Binder design against a nuclear transport factor 2 family protein

The target, a nuclear transport factor 2 family protein from Hydrogenophaga sp.: MDTLLQAEQLRADCLIRRDLEALRDMLCDDLFYIHATGIRHNKSQLLSFLENGPQFLTVGVTDPVSCLSGEYGVVTGGLQMSILRRGEAMPSLVSSWMSQIWIRSAESTCGWRLKVFQSTRQVFQDA

The starting design, a 65-residue minibinder: MKLTKEEKKEQILEKFRKLDKESAKNKIDLIKNGKGGDEEAIRKILEDFYKKLQELEKEVDKLNQ

The predicted pose of the binder on its target:
């Protein structure tokens, strides 16, 4: 099993169970994170957002592919989430396409740290 | 020949798929060239991507008129 794809699966699991300490451990200090909405966060902004905001009810990664070169890896795939945001009565379904850059890190429990996360939302909602 | 609204939607969706593939390829090229830690190079490919994305979103807006 590709350890980078295992790291991505761990990231998804940590979102679902709200394990912010594990998430902090797998994020680079110079993280560049772009949500499907277009909102951009650095590491501290992302962790603060996650601490006080959404519940990720499901996080599904479709057809993930990795490409490794030296200390870096790229992950691409589909990302489907059901998210219950603070103050909302019903979860939102978010479907996006993602691409990521990770760096190997011996100090990270999963062996990797996320450096870039980019996603774009699916356009054209069903009528 | 004039496209239907559904055919125009499919053309735009294909452009999004190509843009997503281009974005992935740019990141892969960046790490293969030893620039995975080059913040300026990363910002440049992201900026170029978002310029193209903004143009595609205008096509979406026009279709909804």
């Amino acid at each position: 099993m590709d350890t980078l794809l295992q790291a991505e699966q761990l990231r998804a699991d940590c979102l679902i169970r709200r394990d912010l300490e594990a998430l902090r451990d797998m994020l680079c200090d110079d993280l560049f994170y772009i949500h499907a909405t277009g909102i951009r966060h650095n590491k501290s902004q992302l962790l603060s957002f996650l601490e006080n905001g959404p519940q990720f009810l499901t996080v599904g990664v479709t057809d993930p592919v990795s490409c490794l070169s030296g200390e870096y890896g790229v992950v691409t795939g589909g990302l489907q989430m059901s998210i219950l945001r603070r103050g909302e009565a019903m979860p939102s379904l978010v479907s996006s396409w993602m691409s990521q850059i990770w760096i190997r890190s011996a100090e990270s429990t999963c062996g990797w740290r996320l450096k870039v996360f980019q996603s774009t939302r699916q356009v054209f909602q069903d009528a | 020949m004039k496209l239907t609204k559904e055919e125009k939607k499919e053309q735009i969706l294909e452009k999004f798929r190509k843009l997503d593939k281009e974005s992935a390829k740019n990141k892969i090229d960046l790490i293969k060239n030893g620039k995975g830690g080059d913040e300026e190079a990363i910002r440049k490919i992201l900026e170029d991507f978002y310029k193209k994305l903004q143009e595609l979103e205008k096509e979406v807006d026009k279709l909804n008129q």

The site consists mostly of target strands, against which the binder lays two helices. On helix 1, Lys9, Ile12 and Leu13 gather around target Phe124, while Ser23 and Lys27 hydrogen-bond to target Gln118. Further along, binder Ile28 and Ile31 meet the patch around target Val74. Helix 2 runs back, placing Ile42 against target Lys115 and Val116, Leu46 against target Phe32, and Val60 and Leu63 against target Phe124.

All structures and binding effects here are computed rather than measured, and may be mistaken. Each round modifies the current lead, the best design so far.

Round 1 tries I31V/K32D. Carrying these, the design is predicted to be a far weaker binder than the start, and no reliable complex emerges. Binder Ile31 had rested on target Ser69, Tyr72, Gly73 and Val74, whereas binder Lys32 only grazed the surface. A shortened side chain and a reversed charge arrive together, so neither can take the blame alone.

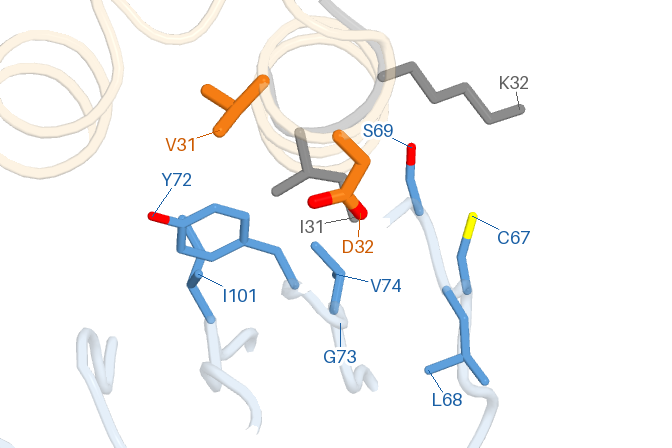
I31V/K32D overlaid on the earlier pose, with old side chains gray, new ones orange, and target residues including Ser69, Tyr72 and Val74 blue. Only one of the repeated predictions is pictured each time, with dashes for its possible hydrogen bonds; the discussion ignores those that don't recur across predictions.

Round 2 tests I31W. According to the prediction, this variant binds far worse than the current lead, with no dependable placement. The indole of tryptophan is probably too bulky for the space isoleucine fills between target Ser69, Tyr72 and Val74.

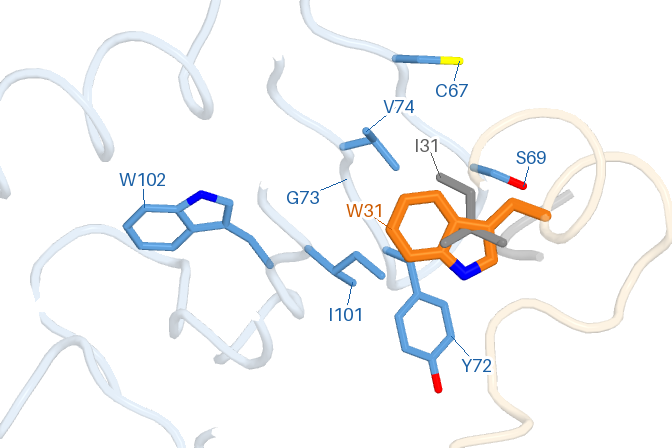
I31W beside target Ser69, Tyr72 and Val74.

In round 3, carrying S23L/I31Y, the binder is expected to bind far worse, and its position is uncertain. Leucine cannot make the side-chain hydrogen bond from binder Ser23 to target Gln118, and tyrosine puts another large ring at position 31. Either could be responsible.

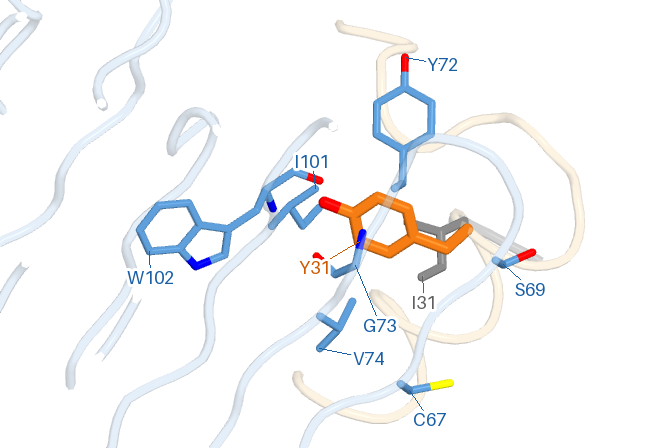
I31Y overlaid on the earlier pose, near target Ser69, Tyr72 and Val74.

The F49L substitution of round 4 seems to hurt predicted binding badly. Binder Phe49 had lain against target Gln118, and with leucine no convincing complex forms. Both side chains are hydrophobic, so the ring's reach or flat face may be what matters. The starting design remains the current lead.

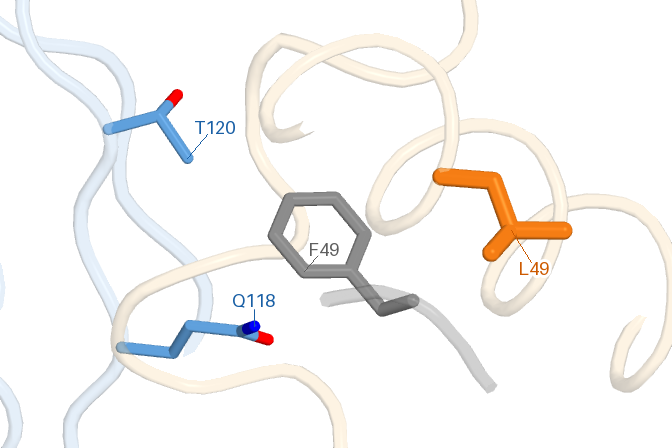
F49L on the earlier pose, with target Gln118 and Thr120.

As a result of I31V/N64Q in round 5, predicted affinity is gained. Binder Val31 loses the backbone hydrogen bond to target Ser69 and the contact with Gly73, but keeps the other packing and adds target Ile101. Binder Asn64 had no steady partner, whereas the longer Gln64 hydrogen-bonds to the backbone of target Gln125. Elsewhere, binder Asp20 loses its hydrogen bond to target Thr120. Both substitutions are carried forward. Since valine is tolerated here, K32D becomes the likelier culprit in round 1, although N64Q could be masking a cost.

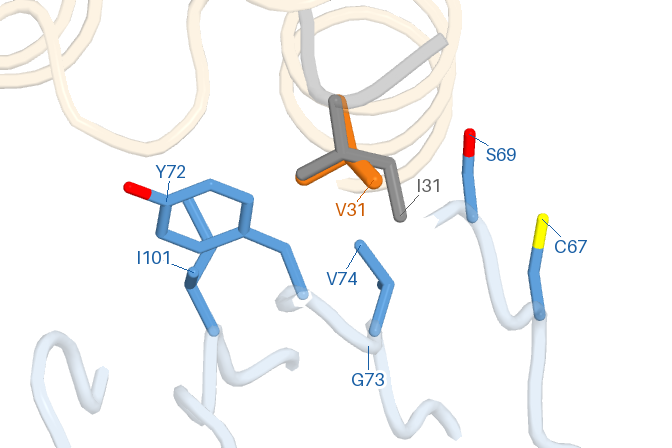
I31V among target Ser69, Tyr72, Val74 and Ile101.

With F16L/K32L in round 6, modelled binding weakens sharply, leaving no trustworthy structure. In the current lead, binder Phe16 leans on target Arg121, and binder Lys32 skims target Cys67 and Ser69. Losing either the ring or the charge might matter, though the lysine's faint contacts offer little explanation.

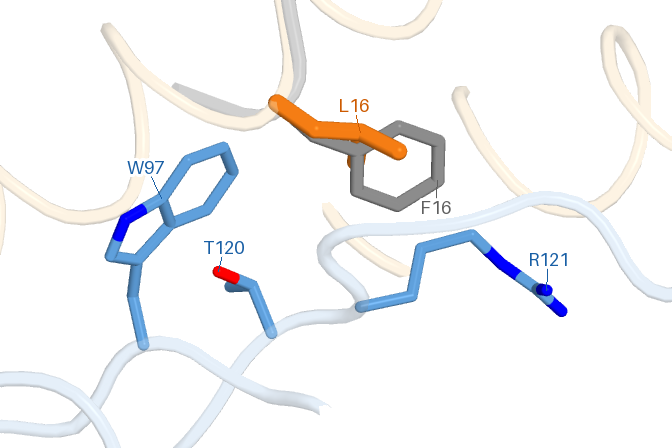
F16L on the earlier pose, near target Trp97, Thr120 and Arg121.

Carrying I28K in round 7, the design is predicted to be a much weaker binder than the current lead and cannot be placed reliably. Binder Ile28 had covered target Cys67 and Val74. Burying a charge against these nonpolar side chains is presumably costly.

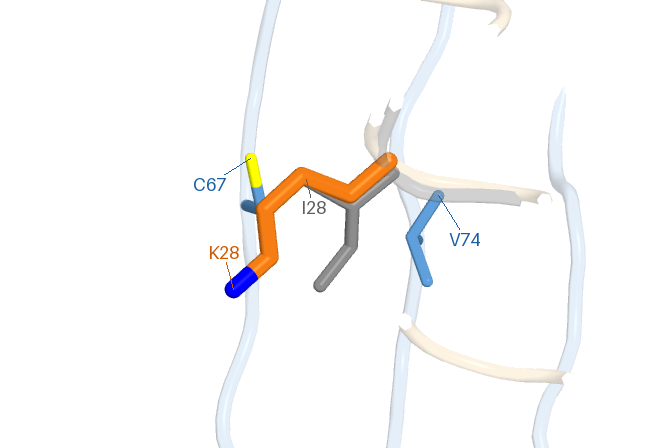
I28K on the earlier pose, facing target Cys67 and Val74.

Round 8 brings I12E. By the prediction, this variant binds far worse, with no clear bound arrangement. Binder Ile12 had helped enclose target Phe124, and a carboxylate, which prefers water, is probably a poor partner for that ring.

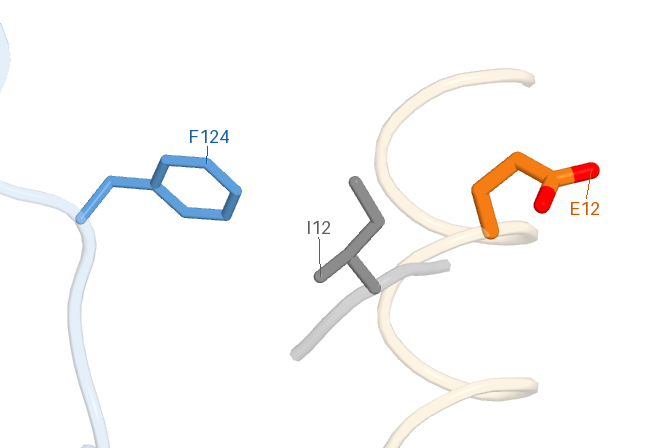
I12E on the earlier pose, next to target Phe124.

In round 9, carrying Y50L, the binder is computed to bind better than the current lead. Binder Tyr50 had touched target Gly38 and Arg40. Leu50 keeps both and adds target Ile34, suggesting that a branched aliphatic side chain fits this spot more snugly. Binder Gln64 gains a hydrogen bond to the backbone of target Phe124, while binder Glu47 loses its salt bridge to target Arg40. The substitution is kept.

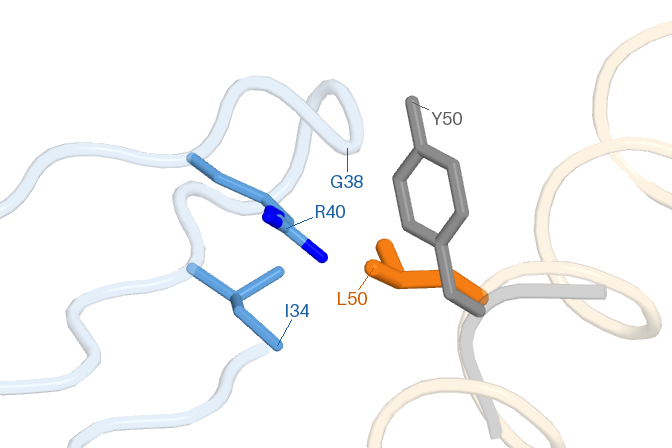
Y50L with target Ile34, Gly38 and Arg40.

The E39N/F49Y pair of round 10 seems to help predicted binding. Binder Glu39 had formed a salt bridge with target Lys115, but sat near the like charge of target Asp30. Neutral Asn39 hydrogen-bonds to both and touches target Phe32. Binder Tyr49 retains the ring's packing against target Ile34 and Gln118, and now hydrogen-bonds to target Thr120. Relieved repulsion and the added hydroxyl may each contribute. Some contacts lapse, including the backbone hydrogen bond from binder Gly37 to target Tyr72, but the pair joins the current lead.

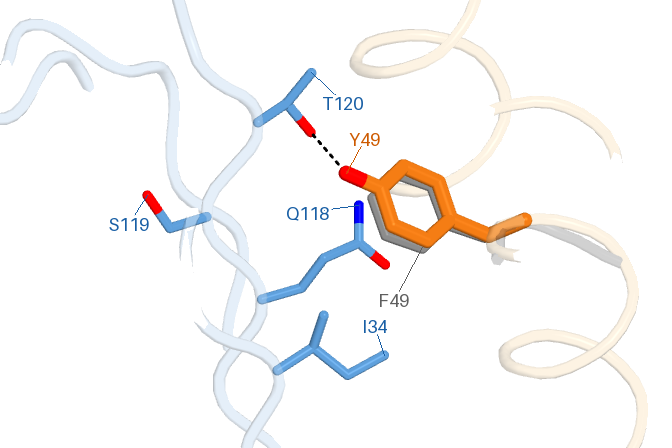
F49Y with target Ile34, Gln118 and Thr120.

As a result of R43L in round 11, predicted affinity is neither clearly gained nor lost. Binder Arg43 hardly reached target Phe32, and leucine settles against it. An added contact need not bring a benefit, and the arginine stays.

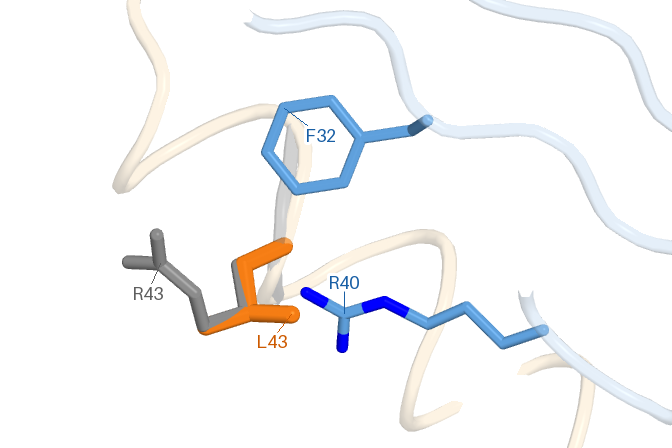
R43L near target Phe32 and Arg40.

With V31Q/L63F in round 12, computed binding falls steeply and the complex becomes uncertain. Binder Val31 had nestled against target Ser69, Tyr72, Val74 and Ile101, where glutamine may be too long and polar. Binder Leu63 had met target Phe124, where a ring could cause crowding. The two effects cannot be separated.

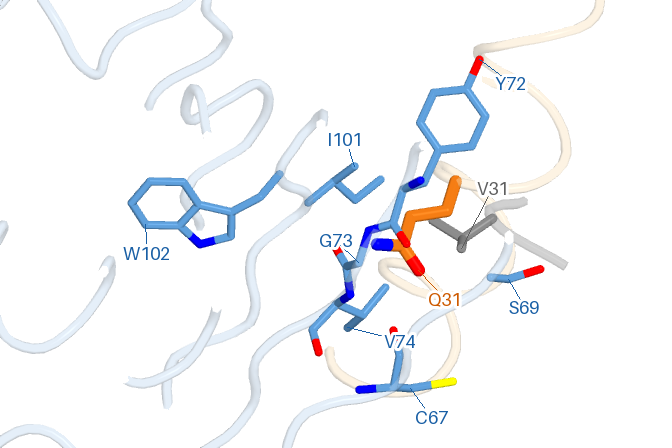
V31Q on the earlier pose, among target Ser69, Tyr72, Val74 and Ile101.

Carrying I42V/L50M in round 13, the design is expected to bind much as the current lead does. Binder Val42 keeps target Phe32 and Val116 but loses Lys115, and binder Met50 keeps target Ile34 and Gly38 but loses Arg40. The surviving nonpolar contacts apparently suffice. Neither substitution is adopted.

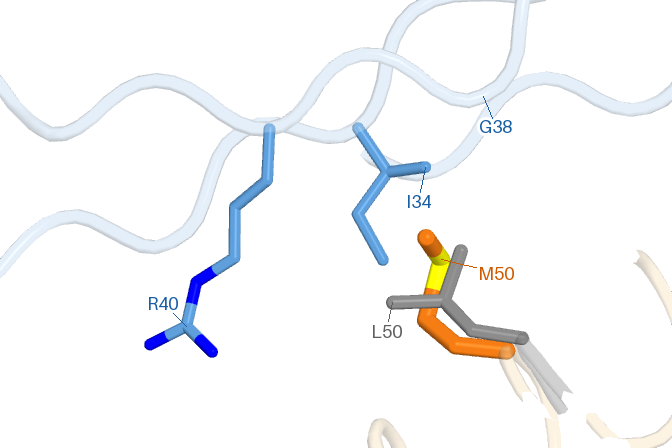
L50M beside target Ile34, Gly38 and Arg40.

Round 14 tests I42T/L53A. According to the prediction, the variant binds far worse. Where binder Ile42 pressed on target Phe32, Lys115 and Val116, threonine merely brushes Val116, and binder Asn39 loses its hold on target Asp30 and Phe32. Binder position 53 makes little contact before or after. Lost hydrophobic packing at 42 is a plausible cause, but removing the leucine could also disturb the binder's own fold.

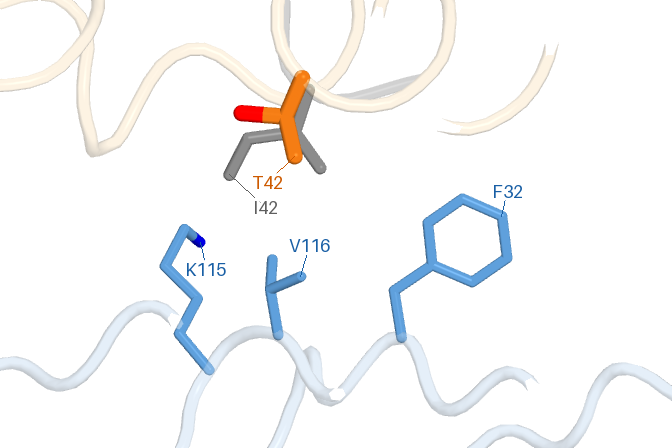
I42T with target Phe32, Lys115 and Val116.

In round 15, carrying V31K/E57R, the binder is modelled as binding far worse, without a credible bound position. Lysine brings a long, charged side chain to the patch around target Val74. Arginine replaces the salt bridge between binder Glu57 and target Arg121 with a potential repulsion. Either change could account for the loss.

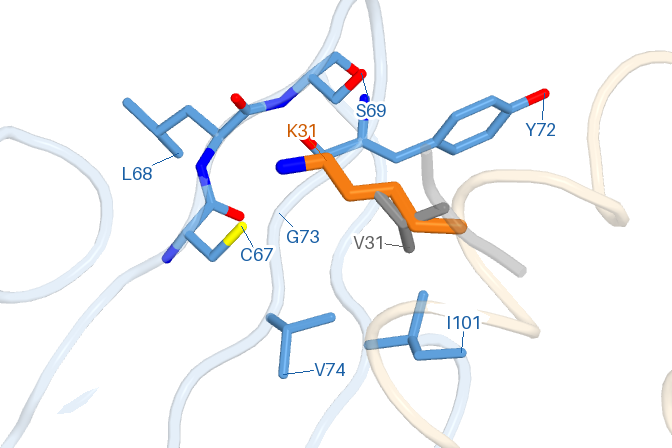
V31K on the earlier pose, near target Ser69, Tyr72, Val74 and Ile101.

With I42W in round 16, predicted binding holds roughly steady. Binder Trp42 keeps the isoleucine's partners and also reaches target Ile101, but binder Val31 loses target Ser69 and Val74. Gains and losses may cancel, and isoleucine is retained.

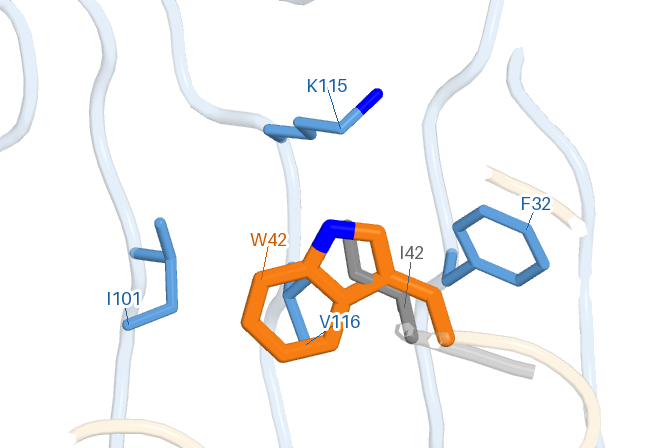
I42W against target Phe32, Ile101, Lys115 and Val116.

Carrying S23T in round 17, the design is predicted to be about as strong a binder as the current lead. Threonine preserves serine's hydrogen bond to target Gln118 and adds packing against it, to no evident advantage. Serine stays.

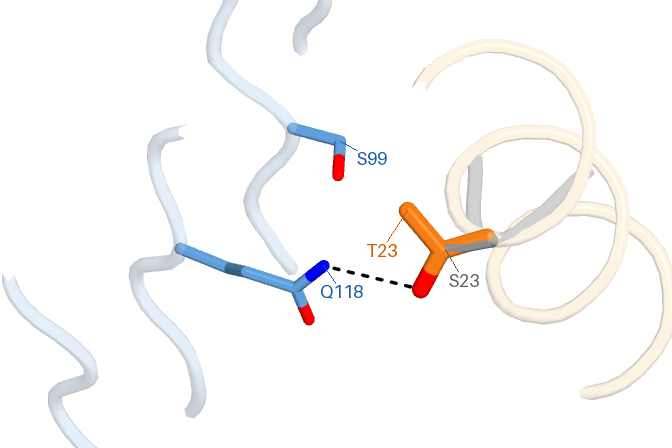
S23T near target Ser99 and Gln118.

The best design is therefore that of round 10, which carries I31V/E39N/F49Y/Y50L/N64Q. Its interface is modelled with confidence, and it is predicted to bind far better than the start.

Its sequence: MKLTKEEKKEQILEKFRKLDKESAKNKIDLVKNGKGGDNEAIRKILEDYLKKLQELEKEVDKLQQ

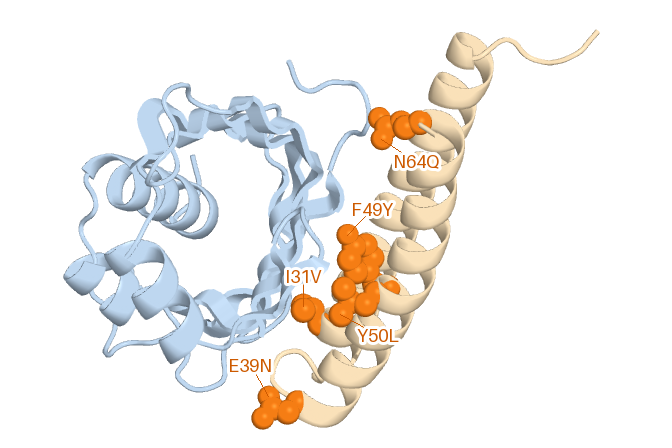
The final complex, with the target pale blue, the binder pale orange, and side chains that differ from the start as orange spheres.

Along helix 1, the predictions favor compact hydrophobic side chains: Ile12 against target Phe124, and Ile28 and Val31 on the patch around target Val74. Between them, binder Phe16 lies on target Thr120 and Val123, while binder Lys27 and a small hydroxyl side chain at 23 hydrogen-bond to target Gln118.

Along helix 2, they favor a hydrophobic residue at 42 against target Phe32 and Val116, where sizes from valine to tryptophan appear tolerated. Position 49 suits an aromatic ring, and position 50 an aliphatic side chain reaching target Ile34. The best design also offers a neutral amide at 39 to target Asp30 and Lys115, a hydroxyl at 49 to target Thr120, and glutamine at 64 to target Phe124, though each arrived in a pair.

The predictions argue against glutamate at binder position 12, lysine at 28, tryptophan at 31 and leucine at 49. Less certainly, because the evidence comes from paired substitutions, they disfavor other large or polar residues at 31, threonine at 42, and replacing binder Phe16, Lys32 or Glu57. Overall, they favor well-fitted nonpolar side chains on the target's hydrophobic patches, with polar groups placed where a partner awaits and no like charge sits nearby.